The target is a winged helix-turn-helix transcriptional regulator from Candidatus Verstraetearchaeota.

Target sequence: MSRLLKKYIKSIIEVYLLDGRIIRGRLVQIDEETMDIFLENCIDSEGRSSPATVIMGGSVLYINILSPPSKETLEDRILRILANNSNITIAEIAKILNIKPSSVRSAISRLKKKGLLFGNEANIEKNK

Starting minibinder sequence: SLTEDEALRMVSPRQRELLRRAIALVRRQGPGLSPEEVAARVVIVFPTPEERRIMELALRRLA

Predicted structure:
């Protein structure tokens, strides 16, 4: 019954795959008959990021909806940057967004609390 | 072995649209990327290696 999922376009969703991987991203499009899914600004449970992930419905075990549909927020902009840039620092994100590094740190902390980040993004908040 | 043109004909019209939208997103976020770089940035998840290969070849043809 994929027709119900179209109302969650622009939501952050978490796709659990049959092979045990988890992919989190913003829902761009879903084929209601096949459950083929297009996500943007993705990160997987192994910390690999992608600006675009196409998931064929035969790969899907189940889906969690993590947020309501929403316009792009600071958190979404940060997720997009992380999906396109491995090993990027808070200072670099702040420069790209033209905001204070403290604002980036706060948004990353909120993303962590929501469970929207995996290992690679956790390293961004701190120097060793 | 399967060619990119053959693979493109094997994917459904809906699957082609998904690939085109993914390509457009990558190009919008990374102007100046080569077609090969665009294709490499799109992740395809499919239950079988054969179906994934078909989609990957189609992706290369479209990029």
């Amino acid at each position: 019954m994929s027709r119900l999922l179209k109302k969650y376009i622009k939501s952050i969703i978490e796709v659990y795959l049959l092979d045990g991987r988890i992919i989190r991203g913003r829902l761009v499009q879903i084929d209601e008959e096949t459950m083929d899914i297009f996500l943007e600004n993705c990160i997987d449970s192994e910390g690999r990021s992608s600006p675009a992930t196409v998931i064929m419905g035969g790969s899907v075990l189940y889906i969690n909806i993590l947020s309501p549909p929403s316009k792009e927020t600071l958190e979404d902009r940060i997720l997009r940057i992380l999906a396109n840039n491995s090993n990027i620092t808070i200072a670099e994100i702040a420069k790209i967004l033209n905001i204070k590094p403290s604002s980036v740190r706060s948004a990353i902390s909120r993303l962590k609390k929501k469970g929207l980040l995996f290992g690679n993004e956790a390293n961004i908040e701190k120097n060793k | 072995s399967l060619t990119e043109d053959e693979a493109l004909r094997m994917v459904s019209p809906r699957q082609r649209e998904l690939l085109r939208r993914a390509i457009a997103l990558v190009r919008r976020q990374g102007p100046g990327l080569s077609p090969e770089e665009v294709a490499a940035r799109v992740v395809i998840v499919f239950p079988t290696p054969e179906e994934r290969r078909i989609m990957e070849l189609a992706l290369r043809r479209l990029a």

All structures and binding effects described here are computed predictions, and none is an experimental measurement.

## Variant 1

Q: Binder loop residue F46 rests against target M56. What does F46->K do?

A: The prediction is about level, so the starting design remains the incumbent, the best so far. Lysine also touches target M56, suggesting that this contact does not need an aromatic ring.

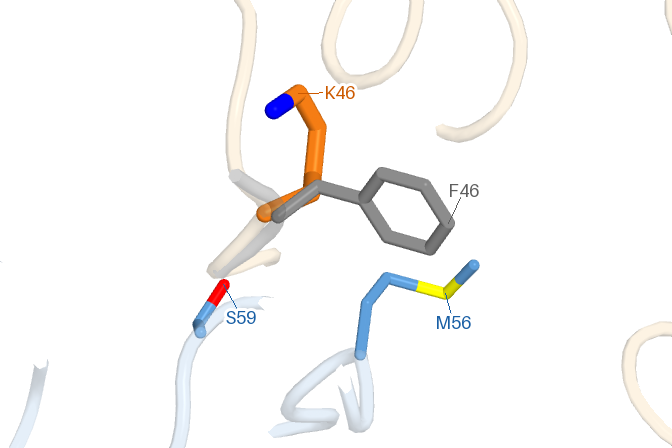
F46->K near target M56 and S59, with the old side chain gray, the new one orange and target residues blue. These views use one predicted model apiece and draw its polar contacts as dashes; the text counts only contacts that most of the models share.

## Variant 2

Q: A22, in binder helix 2, sits against target F38. How does A22->I fare?

A: It underperforms in silico and is dropped. The binder cannot be placed with confidence, so its new contacts are unknown. Branched isoleucine may need more room than the helix has beside the target's ring.

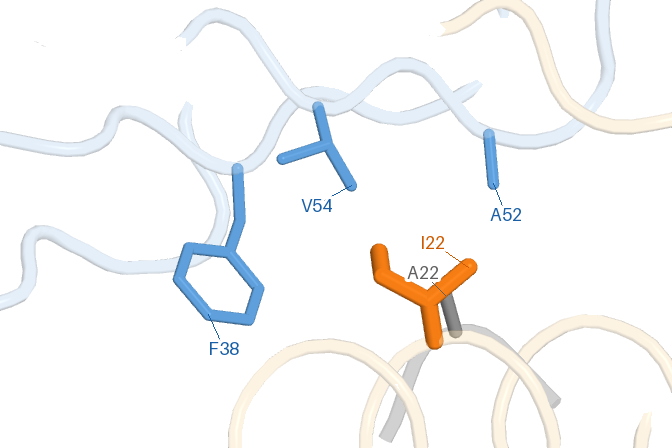
A22->I with target F38, A52 and V54.

## Variant 3

Q: R21, in binder helix 2, contacts target Q29 and F38 and hydrogen-bonds to the former. What follows from R21->F?

A: This variant comes out behind in the prediction, with no reliable binding pose. Phenylalanine cannot make the hydrogen bond, but shape may matter more: a rigid ring could fit poorly where a flexible chain lies.

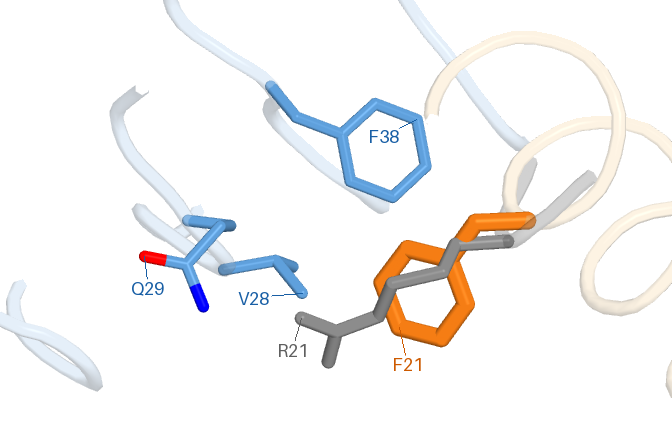
R21->F beside target V28, Q29 and F38.

## Variant 4

Q: Binder L18 reaches from helix 2 to target Q29, D36 and V54. What is the effect of L18->D?

A: The swap underperforms in silico, and its placement on the target is uncertain. Aspartate removes hydrophobic surface and would bring a negative charge near target D36, either of which could explain the result.

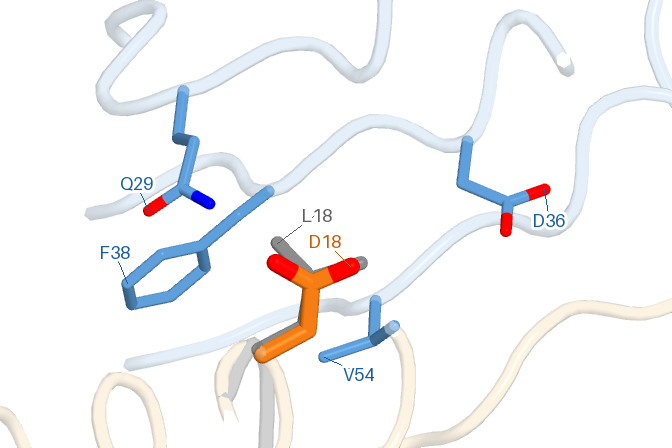
L18->D overlaid on the earlier design's pose, with target Q29, D36, F38 and V54.

## Variant 5

Q: M55, in binder helix 4, touches target M56. How does M55->W compare with the incumbent?

A: The two are roughly tied in the prediction, and methionine stays. Tryptophan reaches target V54 as well as M56. Other gains, including a hydrogen bond from binder Q15 to target D36, may be offset by lost contacts with target P51 and N41.

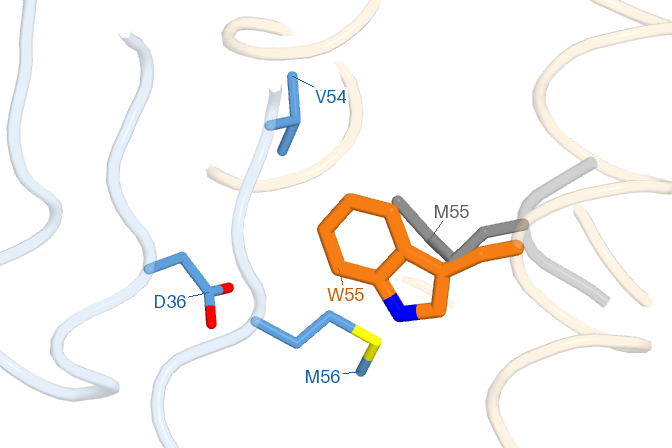
M55->W with target D36, V54 and M56.

## Variant 6

Q: Binder R21 lies along target Q29 and F38, hydrogen-bonding to the glutamine. What happens with R21->M?

A: It comes out ahead in the prediction and becomes the incumbent. Methionine touches both residues without the hydrogen bond. Elsewhere, binder Q15 meets target M56, and binder Q29 loses its bond to target N41. Taken with the phenylalanine result, this suggests that a flexible, nonpolar chain suits the surface beside target F38.

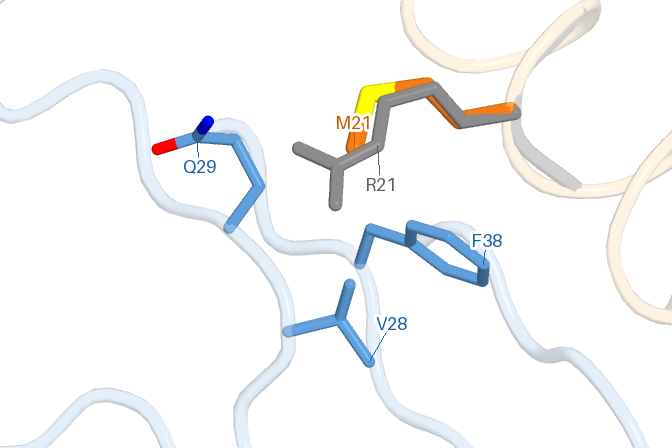
R21->M beside target V28, Q29 and F38.

## Variant 7

Q: Binder loop residue G30 has no consistent contact with the target. What does G30->I do?

A: Little changes in silico, so the swap is not kept. Isoleucine finds no lasting partner either, probably because this loop lies too far from the target.

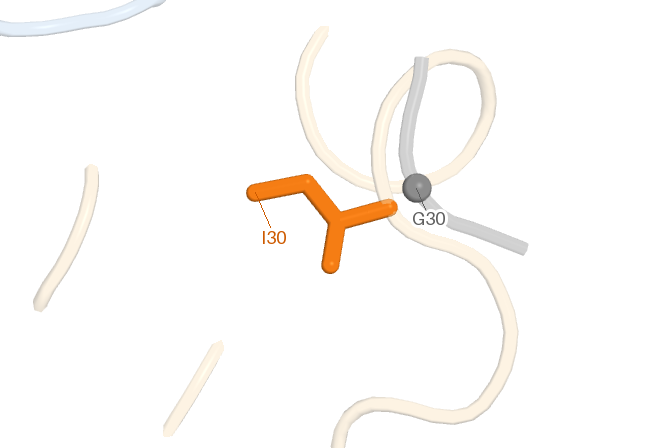
G30->I, with no target residue near enough to draw.

## Variant 8

Q: The methyl group of binder A22 meets target F38. How does A22->W fare?

A: It comes out far behind in the prediction and yields no trustworthy pose. Isoleucine hurts here and the larger tryptophan hurts more, which suggests that helix 2 needs a small residue to lie close to the target's strands.

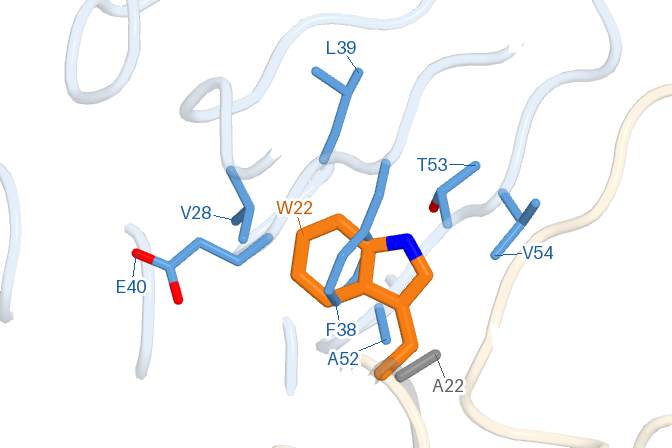
A22->W overlaid on the earlier design's pose, with target residues including F38, E40, A52 and V54.

## Variant 9

Q: The ring of binder F46 leans on target M56. What follows from F46->W?

A: The variant runs about even with the incumbent in silico and is set aside. Tryptophan keeps the same partner, so its extra surface apparently goes unused.

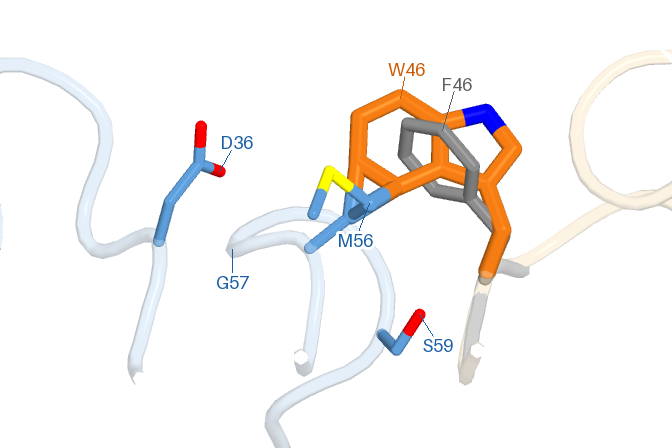
F46->W near target D36, M56, G57 and S59.

## Variant 10

Q: V43, in the binder's strand, touches target S50 and T53 and shares backbone hydrogen bonds with target A52 and V54. What does V43->W do?

A: It outperforms the incumbent in silico and is carried forward with M21. Tryptophan preserves those contacts and extends to target D44, R48 and S49. The wider coverage probably outweighs the contacts lost between binder Q15 and target M56 and between binder L18 and target Q29.

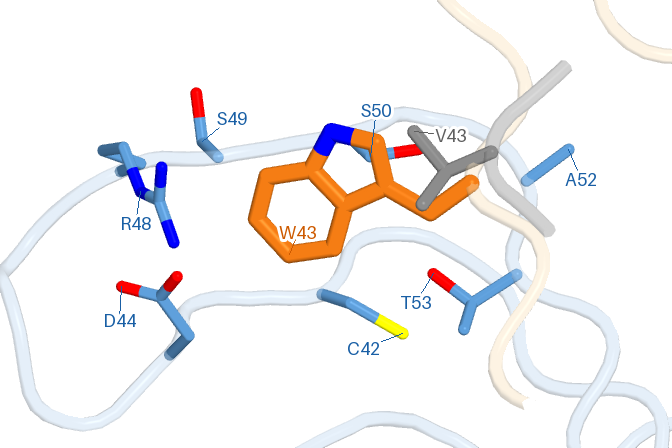
V43->W among target residues including D44, R48, S49, S50 and T53.

## Variant 11

Q: In the incumbent, binder loop residue F46 still contacts target M56. What is the effect of F46->A?

A: The prediction puts it far ahead, and A46 joins M21 and W43 in the incumbent. Alanine still touches target M56, and its backbone now hydrogen-bonds to target S59. Binder P47 and E51 also reach target M56, while binder L18 regains target Q29. Since lysine and tryptophan make little difference here, removing bulk probably lets the loop settle closer.

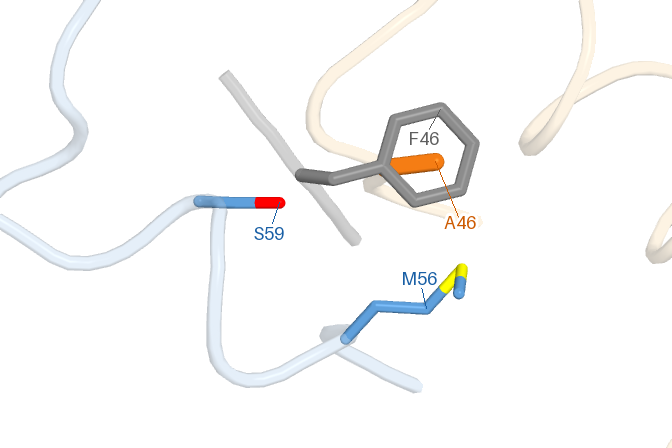
F46->A near target M56 and S59.

## Variant 12

Q: L25, in binder helix 2, lies against target F38, E40 and P51. How does L25->S compare?

A: It finishes about level in silico, so leucine stays. Serine contacts only target E40, now with a hydrogen bond. Binder R28 forms a salt bridge to that glutamate and binder Q29 hydrogen-bonds to the backbone of target P51, while binder L18 loses target V54. Polar gains seem to balance hydrophobic losses.

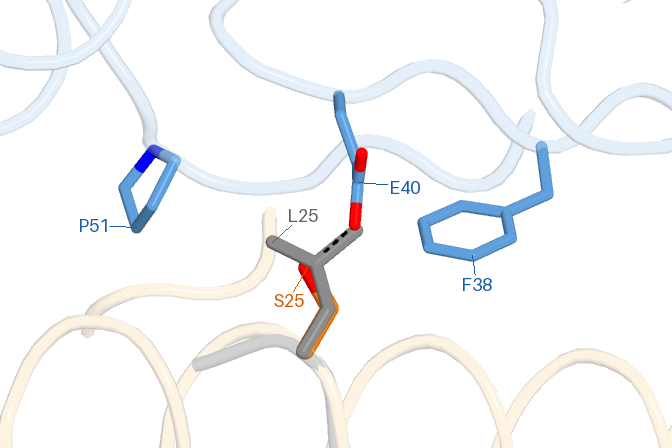
L25->S with target F38, E40 and P51, the old binder overlaid on the new pose.

## Variant 13

Q: R41, in binder helix 3, touches target P51 and hydrogen-bonds through its backbone to target S50. What happens with R41->K?

A: The prediction hardly moves, and the incumbent stands. Both interactions persist, as is plausible when one uses the backbone and the new side chain is also long and positive.

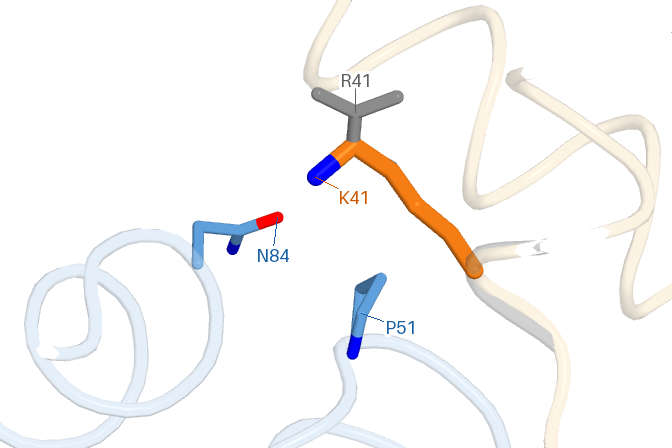
R41->K with target P51 and N84, the old binder overlaid on the new pose.

## Variant 14

Q: V26, in binder helix 2, rests on target P51. How does V26->F fare?

A: It underperforms in silico by a wide margin. Phenylalanine still meets target P51, and binder V42 gains contact with target A52, so the contacts do not explain the drop. Crowding by the larger ring is one possibility.

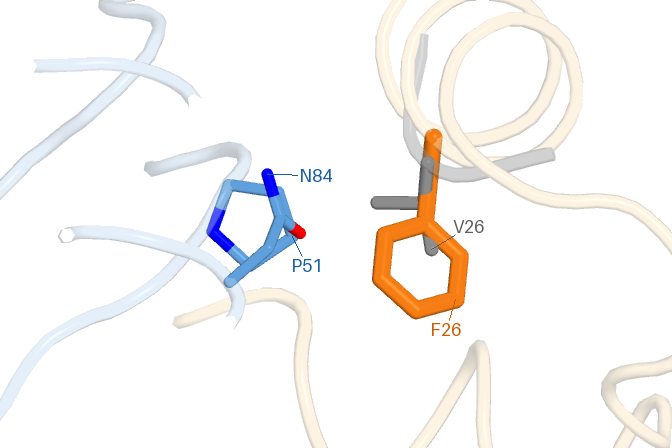
V26->F with target P51 and N84, the old binder overlaid on the new pose.

## Variant 15

Q: E51, in binder helix 4, lies against target M56. What does E51->Q do?

A: The predicted result is a near tie, and glutamate is retained. Glutamine holds the same contact, while binder Q29 picks up target N84. The negative charge appears unimportant against an uncharged methionine.

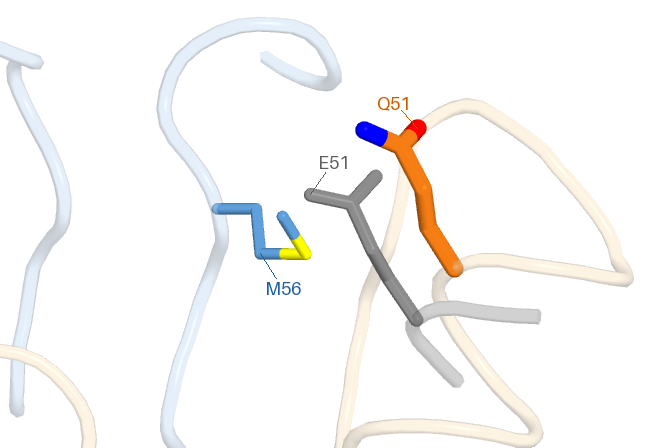
E51->Q beside target M56.

## Variant 16

Q: Binder W43 covers target D44, R48, S49, S50 and T53, and its backbone pairs with target A52 and V54. What follows from W43->K?

A: Neither comes out clearly ahead in the prediction, so tryptophan stays. Lysine keeps the pairing, touches target S50 and T53, and forms a salt bridge with target D44. That bridge may compensate for reduced coverage, like charges nearby on target R21 and R48, and lost contacts from binder L18 and V26.

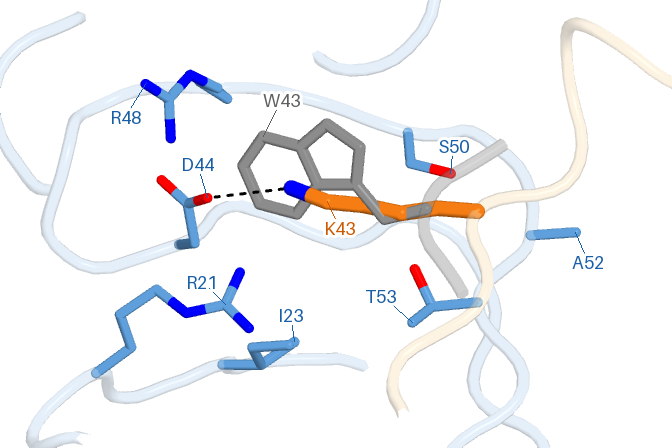
W43->K among target residues including R21, D44, R48, S50 and T53.

## Variant 17

Q: Binder A46 touches target M56, and its backbone hydrogen-bonds to target S59. What is the effect of A46->K?

A: The variant falls far behind in the prediction. Lysine keeps target M56 but loses the hydrogen bond, while binder E51 parts from target M56 and binder L18 from target Q29. Lysine is neutral as a replacement for phenylalanine yet costly in place of alanine, probably because both larger residues hold the loop away.

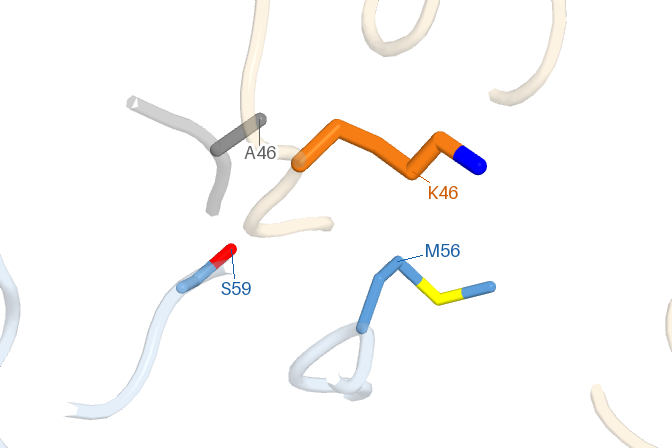
A46->K near target M56 and S59.

## Variant 18

Q: Binder loop residue V42 only grazes target S50 and A52. How does V42->I compare?

A: It makes no appreciable difference in silico and is not adopted. Isoleucine brushes the same residues just as lightly, so its extra carbon seems to add little.

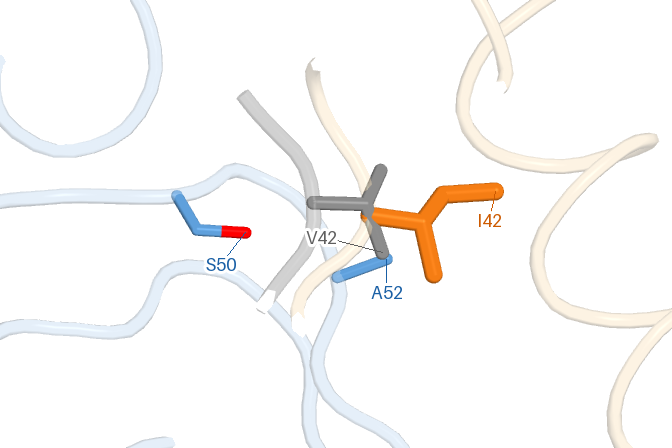
V42->I near target S50 and A52.

## The overall best design

The last incumbent carries R21->M/V43->W/F46->A and comes out far ahead of the starting design in the prediction, with a confidently modelled interface.

Final sequence: SLTEDEALRMVSPRQRELLRMAIALVRRQGPGLSPEEVAARVWIVAPTPEERRIMELALRRLA

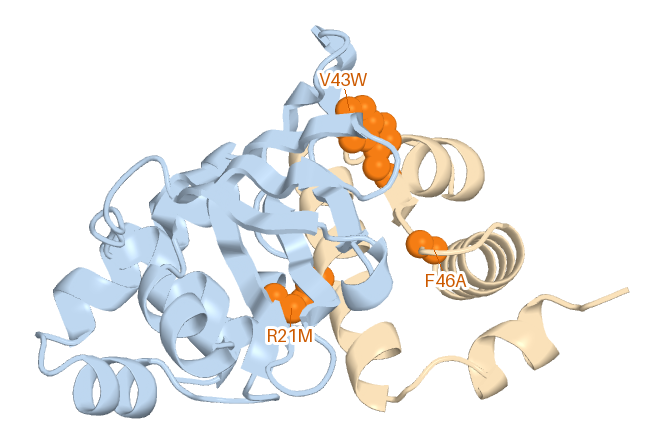
The whole final complex, with the target pale blue, the binder pale orange and the side chains that differ from the start as orange spheres.

## What this target wants from a binder

The predictions favor a binder strand that pairs with the target's backbone, with binder positions 43 and 45 hydrogen-bonding to target A52, V54 and M56. Binder V45 also contacts target L17 and I55. Position 43 does best with a side chain long enough to reach target D44, whether tryptophan or lysine. In the following binder loop, alanine is strongly favored at 46, where it appears to allow a backbone bond to target S59 and bring binder P47 and E51 against target M56.

Binder helix 2 covers the surface around target F38. The predictions favor leucine over aspartate at binder position 18, flexible nonpolar methionine at 21, small alanine at 22 and compact valine at 26. Binder R14 and Q15 add polar links to target D31 and D36, and binder R27 and R28 touch target F118, though no variant tests these positions. The swaps tried at binder positions 25, 30, 41, 42, 51 and 55 are tolerated without clear gain.

For predicted binding, the things to avoid on the binder are a negative charge at 18, a phenyl ring at 21 or 26, and large side chains at 22 or 46.